# A nanobody against a phage metallopeptidase

The surface we are looking at is a stretch of beta strands, bordered by loops and a short helix, on a metallopeptidase from an unclassified Caudoviricetes phage. Our binder, a nanobody, covers it with its CDR loops and part of its framework. Nothing here has been assayed: the structures and all effects on binding are a model's predictions.

Here is the target: MLELKTTIQVKIHNNTYNVHLVDEHSKYLIMDDGETHCGITNFVTKNIYIRNDLNDDSLKYTLYHEITHAYIESYGLLQVDWDDEIVADFVANYMIDIFKTIDEITSKLRKVVVNYETNKKKNNKHNF

And here is the starting nanobody: EVQLVESGGGLVQAGGSLRLSCVASGISASELDVAWYRQPPGNERDWVATILEGDLFYADSVKGRFTVSRDNAKNTLYLQMNSLEPEDTATYYCWDEWREIWGQGTLVTVSS

This is the structural model for those sequences.
């Protein structure tokens, strides 16, 4: 990834989340344990922070992880005693929606990257 | 205690401009991570723009029309709104991203 700083909005149930790509040193990537994470979901502010230096595989993994947190919270499933039946039902109910949300994010990110690279190439214009 | 107070709302014709202010007290504006939200009449609050650690982020619907800035001498953050349309009609709020504190809001009405 090009270490891009951008925000993509997505709807998850009744919540609109902002997905912010931020610098790897951002304080918004540090949990209460003091460790820096690849991504963090804040359920109160409806913000997801993702470090902007991840390769494609790590970015996808991180998006699935954080977007799934947002789905679990948005549907009121944080406090249930998770077992294999609840996992099976969660996947059956939400897997397609989670995939569509991540596809929306990655599609929008590709457009942002293309626009960024196009603007960078304009610095070769001497006719202005 | 940290407080945020919005001002600068009012009635404006379509195509016009307004500048909203978010005055901070209890903290320097240079240390704030602030988001602007708006709530259209009868609708949910929508994200507009954010300053996070000096970096600026904008919703697609306002890119190129709205600009966030800061005046440290006045301890104030601004939202400059250009090319306003009736769909921009809303109560605008500033929000402290880190401390999770809302301002009281300022109403913007854009007439056609």

Numbering runs sequentially along each chain, with no antibody scheme. Every trial modifies the current lead, the best design up to that point.

## Around the target's helix

We begin in CDR2 with L52V+D55T, a variant predicted to be strongly affinity-lowering. In the starting design, the binder's Leu52 rests against target Tyr28 and Tyr49, and its Asp55 forms a salt bridge with target Lys5. The swaps shorten a hydrophobic side chain and remove a charge, and the model can no longer place the binder reliably. Either could be responsible.

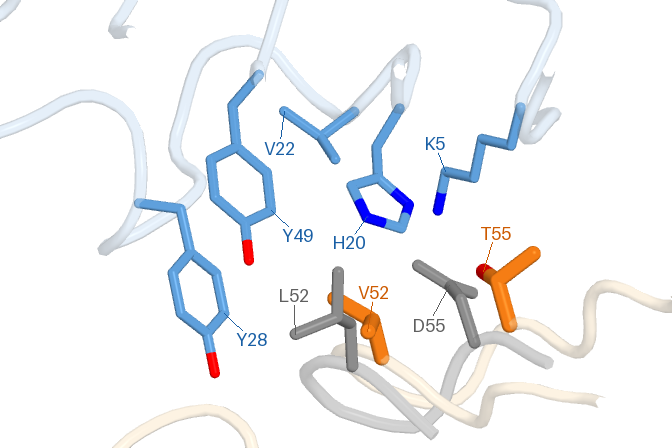
L52V+D55T near target Lys5, Tyr28 and Tyr49, with old side chains gray, new ones orange and target residues blue. Here and below, any dashes link polar atoms that lie close in one sampled model; the text goes by what most predictions agree on, which may be fewer bonds.

Should we make W98L, in CDR3, recognition of the target is expected to deteriorate. The binder's Trp98 lies against Lys27 and Tyr28 on the target's helix, whereas leucine only grazes Tyr28. Next door, binder Glu97 loses its contact with Tyr28 and its hydrogen bond to target Tyr49. A broad ring probably covers this spot better than leucine can.

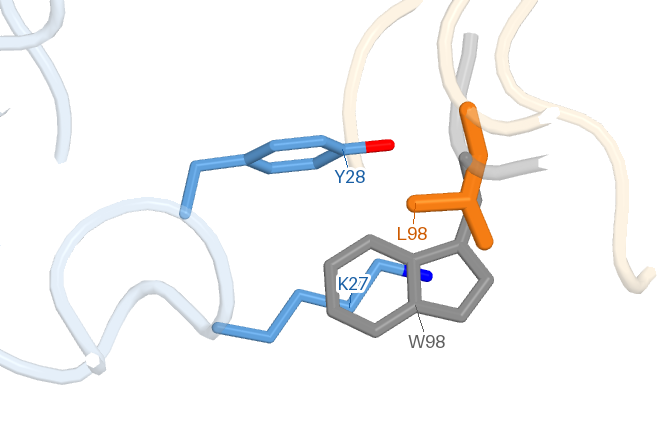
W98L beside target Lys27 and Tyr28.

Over in CDR1, predicted binding by the D33T variant trails far behind the current lead. The binder's Asp33 pairs its charge with target Lys27, and both touches and hydrogen-bonds to Tyr28. With threonine, no dependable complex emerges. A neutral hydroxyl cannot form a salt bridge, which suggests that the carboxylate helps anchor the binder.

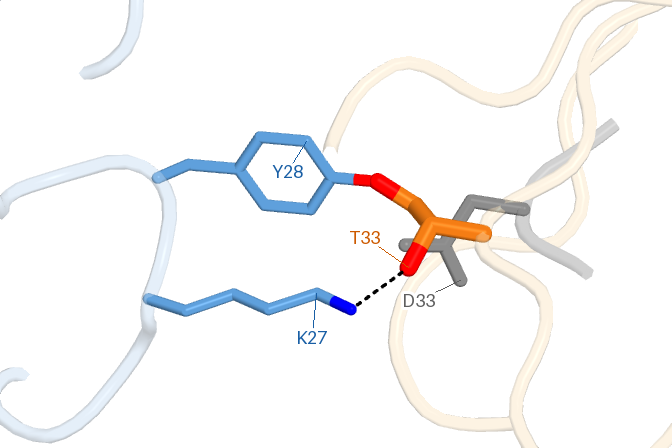
D33T beside target Lys27 and Tyr28.

Variant E53W, back in CDR2, is computed to lower affinity sharply. The binder's Glu53 nestles against target Ser26 and Tyr28, hydrogen-bonding to Ser26 and to the backbone of Lys27. Tryptophan is much bulkier and lacks those accepting oxygens, a likely reason why the binder's position becomes uncertain.

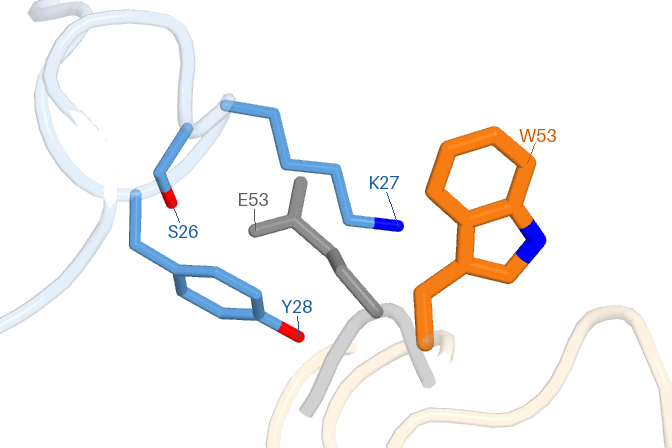
E53W near target Ser26, Lys27 and Tyr28, with the variant laid onto the earlier design's pose.

With D33I+D55S, modelled recognition deteriorates severely. The swaps remove the binder's charged partners for target Lys27 and Lys5, and we get no trustworthy pose. Since changing Asp33 alone can do that, we learn little about Asp55.

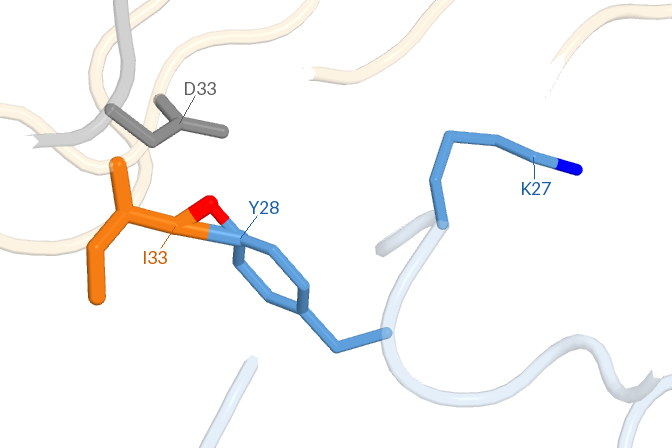
The D33I swap beside target Lys27 and Tyr28.

Predicted binding by D33Y+D55Y also falls far short of the current lead. Tyrosines offer rings and hydroxyls in place of the same acids, but no charge for the target's lysines, and the binder again finds no settled position. Extra surface apparently cannot stand in for this pair of aspartates.

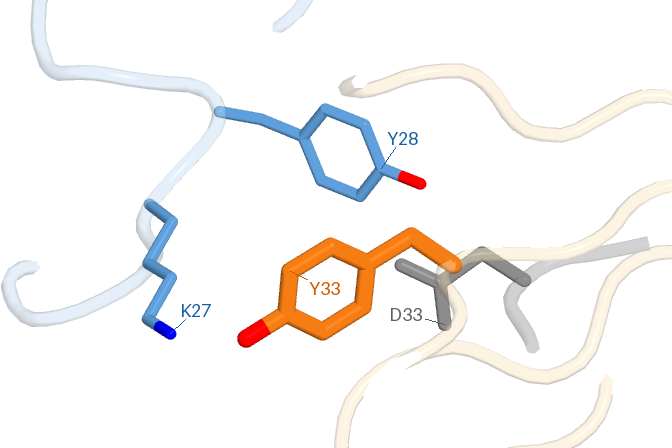
The D33Y swap beside target Lys27 and Tyr28.

## CDR3 and CDR2 beside the target's tyrosines

Variant E97L is predicted to be roughly affinity-preserving. The binder's Glu97, in CDR3, touches target Tyr28 and hydrogen-bonds to Asn47 and Tyr49. Leucine keeps only the Tyr28 contact, and binder Asp55 packs less closely against Lys5. Why so little effect? Perhaps those hydrogen bonds barely repay the cost of stripping water from a carboxylate.

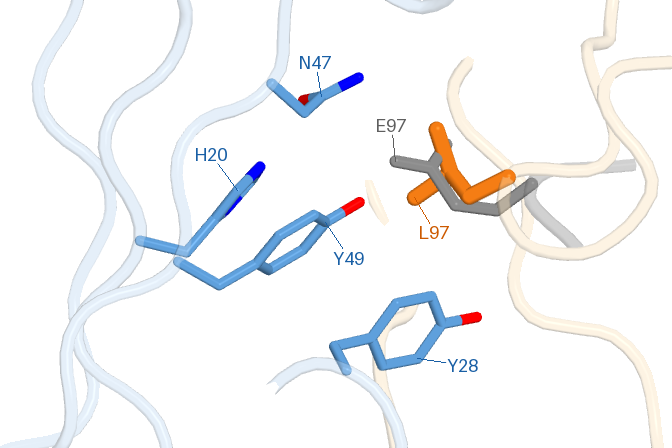
E97L among target His20, Tyr28, Asn47 and Tyr49.

Should we make E97Y+W98V, recognition is expected to continue much as it is. Tyr97 gives up the glutamate's hydrogen bonds but touches target His20 as well as Tyr28. Val98 keeps Tyr28 and lets go of Lys27, while binder Leu52 loses Tyr49. The ring gained at 97 may offset the ring lost at 98, though we cannot separate their effects.

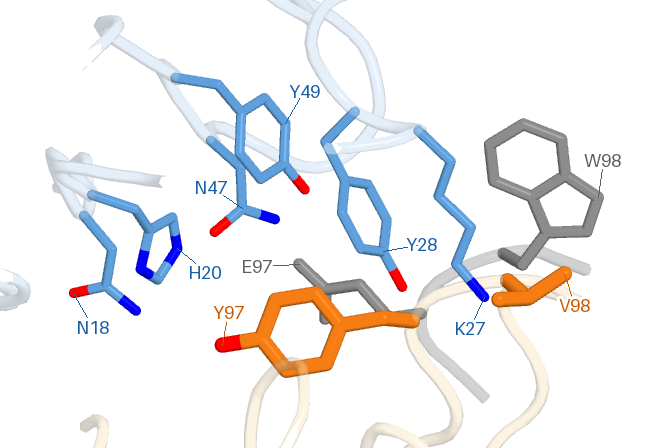
E97Y+W98V near target His20, Lys27, Tyr28, Asn47 and Tyr49.

Predicted binding by the L52I variant surpasses that of the current lead, so we carry it forward. In CDR2, leucine touches target Tyr28 and Tyr49, while isoleucine, the same size but branched nearer the backbone, touches only Tyr28. The contacts do not explain the gain.

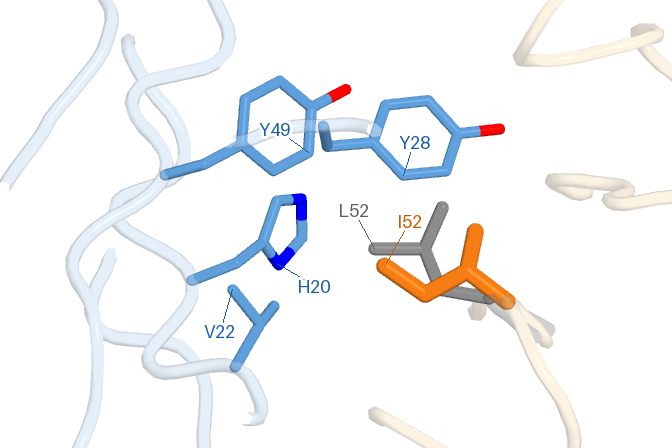
L52I among target His20, Val22, Tyr28 and Tyr49.

## Along the target's first strand

Variant F57I is computed to be affinity-lowering. The binder's Phe57, in CDR2, stretches across target Lys5, Thr6 and Thr7, and isoleucine reaches only the threonines. Elsewhere, binder Tyr37 gains a hydrogen bond to target Asn18, and Ile52 replaces binder Trp47 against target His20. Those adjustments seem not to make up for the shorter reach.

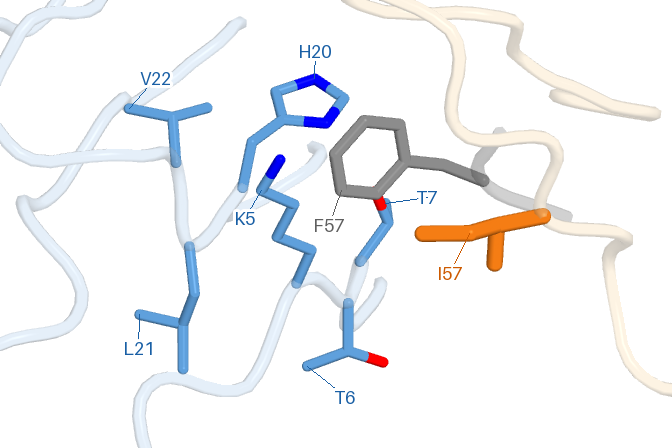
F57I beside target Lys5, Thr6 and Thr7.

If we make F57R, recognition is expected to improve, and this becomes the current lead. Arginine keeps the phenylalanine's contacts and adds hydrogen bonds to target Thr7 and to the backbones of Thr6 and Leu21. Its long stem can lie along the surface while its tip donates to backbone oxygens, which plausibly explains the gain. The backbone of binder Trp98 also gains a hydrogen bond to Tyr28. Ile52 again takes over His20 from Trp47, so that exchange accompanies both a gain and a loss.

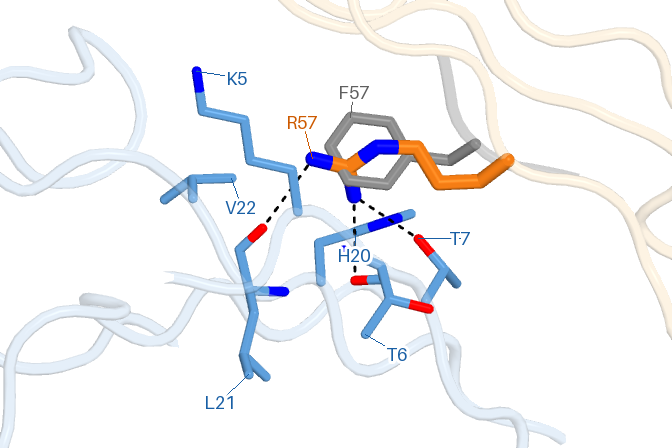
F57R near target Lys5, Thr6, Thr7 and Leu21.

Modelled binding by R57V+E100S lags far behind the current lead. Valine touches target Thr6 and Thr7 but loses Lys5 and all the arginine's hydrogen bonds. In CDR3, the binder's Glu100 hydrogen-bonds to target Asn42 and leans on Thr45, whereas serine merely brushes Thr45. Both sites give something up, so we cannot apportion the loss.

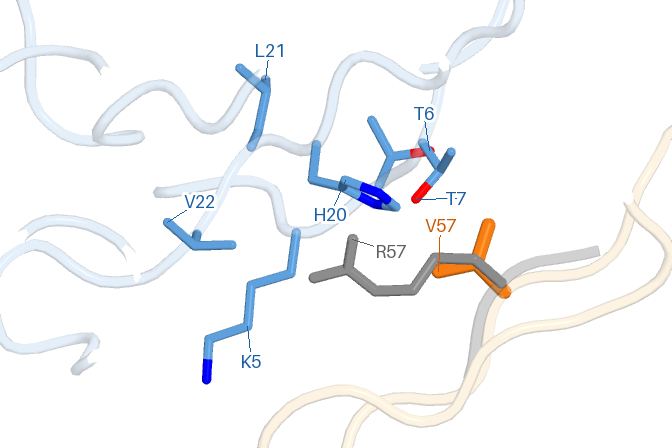
The R57V swap near target Lys5, Thr6, Thr7 and Leu21.

## The CDR3 rings and the first strand

Variant W95F+W98F is predicted to be affinity-enhancing, and we keep both CDR3 swaps. Like the tryptophans they replace, the binder's Phe95 rests on target Thr45 and Phe98 on Lys27 and Tyr28, with the backbone hydrogen bond to Tyr28 intact. Smaller rings may sit more comfortably, but the unchanged contacts offer no explanation, and neither swap can claim the credit alone.

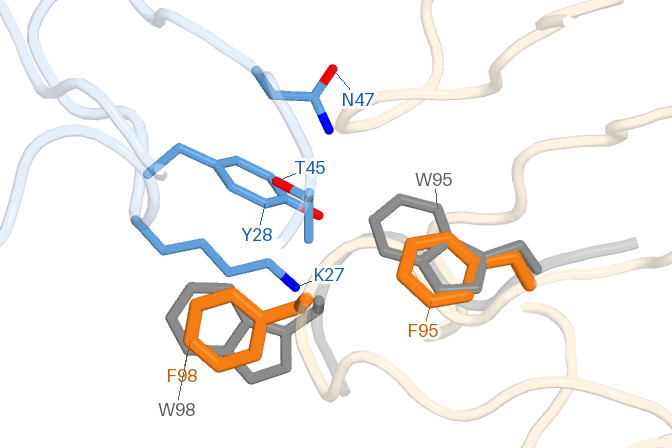
W95F+W98F near target Lys27, Tyr28, Thr45 and Asn47.

Should we make R57I, recognition is expected to deteriorate badly. Of the arginine's contacts, isoleucine keeps only packing against target Thr7. Binder Trp47 loses Thr7, Asp55 its salt bridge to Lys5, and Glu97 its hydrogen bond to Tyr49, although Ile52 now touches Tyr49. Such widespread changes suggest that Arg57 helps hold the whole binder in register.

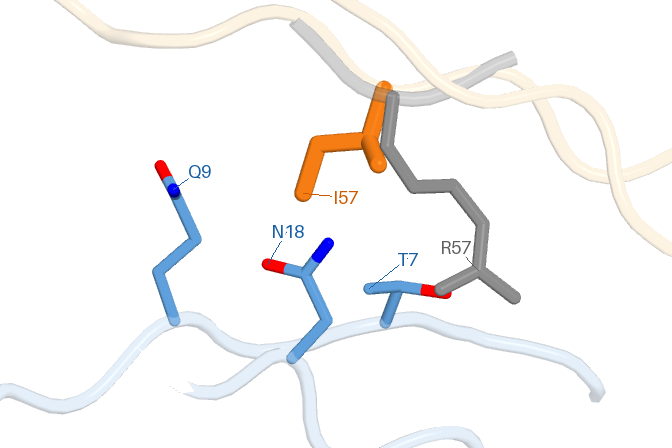
R57I near target Thr7, Gln9 and Asn18, with the old binder laid onto the new pose.

Predicted binding by the R57F variant trails that of the current lead. The original phenylalanine still spans target Lys5, Thr6 and Thr7, but the hydrogen bonds disappear and binder Ile52 loses His20. Reach appears to count for something here, and reach with hydrogen bonding for more.

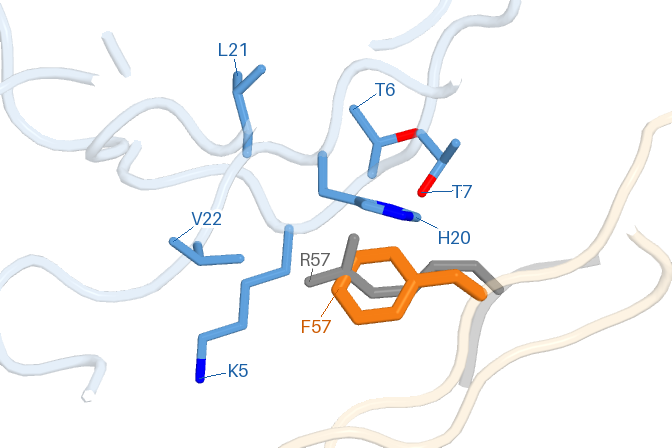
R57F near target Lys5, Thr6, Thr7 and Leu21.

## The helix and the neighboring His20

Variant D33T+I52T is computed to be strongly affinity-lowering, with no credible pose. It removes the binder's salt bridge to target Lys27 and puts a smaller, polar residue where Ile52 meets target His20 and Tyr28. Because D33T alone upsets the starting design, we cannot judge Thr52 separately.

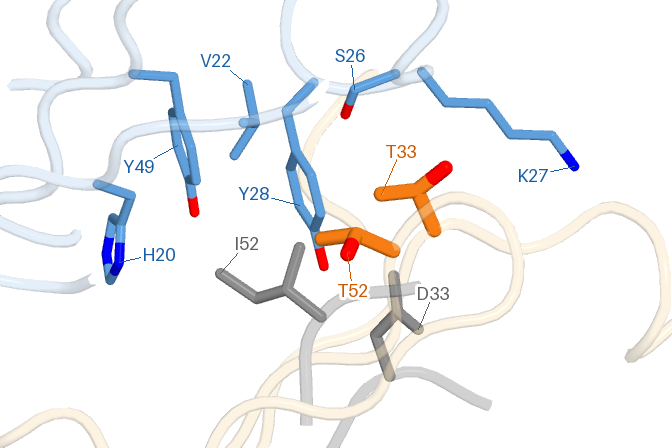
D33T+I52T near target His20, Lys27 and Tyr28.

With E53Q+E97Q, modelled recognition deteriorates greatly, and the binder's placement is unresolved. Glutamine keeps glutamate's length but drops its charge, at 53 facing target Ser26 and the Lys27 backbone, and at 97 facing Asn47 and Tyr49. Position 97 tolerates uncharged residues in earlier trials, so suspicion falls on 53, though this pair cannot prove it.

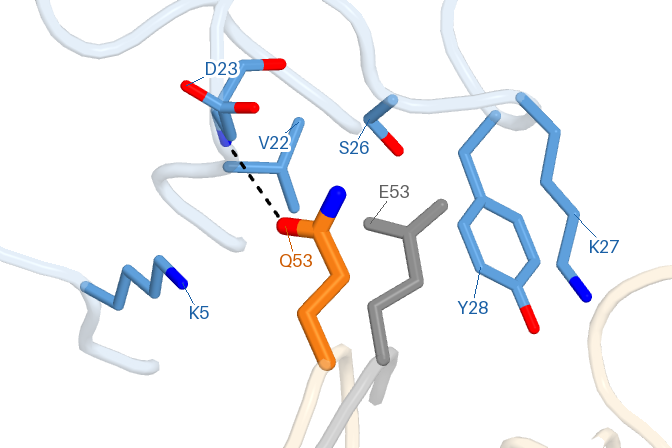
The E53Q swap near target Ser26, Lys27 and Tyr28.

Predicted binding by E31D+I52L surpasses that of the current lead, and we adopt both swaps. In CDR1, the binder's Asp31 only skims target Lys27, as Glu31 does. The restored Leu52 touches His20 and Tyr28, just like Ile52. The contacts leave this gain unexplained. Since L52I helps earlier, either the preference at 52 depends on its surroundings or Asp31 supplies the benefit.

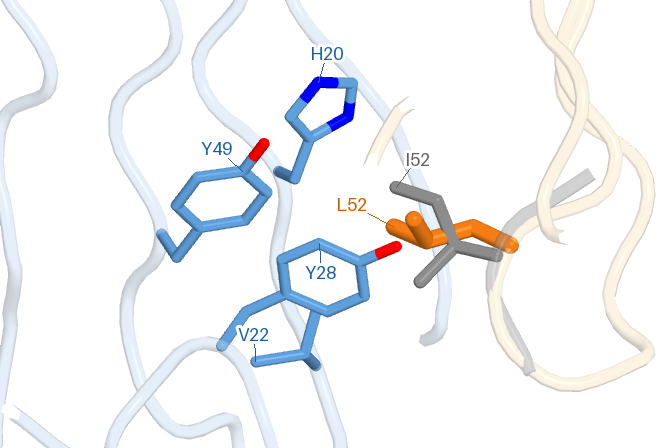
The I52L swap among target His20, Val22, Tyr28 and Tyr49.

## What this surface asks of a binder

That design is the best overall. It differs from the start by E31D+F57R+W95F+W98F, has a confidently modelled interface, and is predicted to bind far better.

Its sequence is: EVQLVESGGGLVQAGGSLRLSCVASGISASDLDVAWYRQPPGNERDWVATILEGDLRYADSVKGRFTVSRDNAKNTLYLQMNSLEPEDTATYYCFDEFREIWGQGTLVTVSS

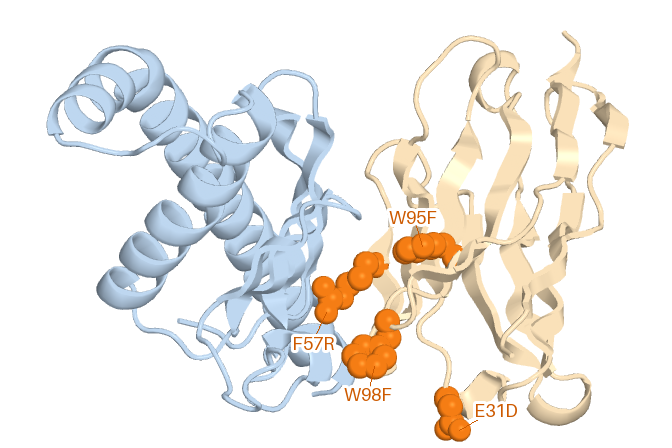
The final complex, with the target pale blue, the binder pale orange and side chains that differ from the start as orange spheres.

At the target's Ser26, Lys27 and Tyr28, the predictions favor acids: aspartate at binder position 33 for the salt bridge, and glutamate at 53 for hydrogen bonds. Around Tyr28 they favor leucine or isoleucine at 52 and a ring at 98, with phenylalanine there and at 95 in the best design. Along the first strand they favor arginine at 57, which both packs and bonds to the backbone.

Asp55 and Glu100 are sensible to keep, though neither is changed alone, as is the untested framework Trp47 against target Thr7, Gln9 and Asn18. Position 97 looks more forgiving. The predictions argue against removing the charge at 33, putting a bulky ring at 53, using leucine at 98, or placing a short, branched side chain at 57.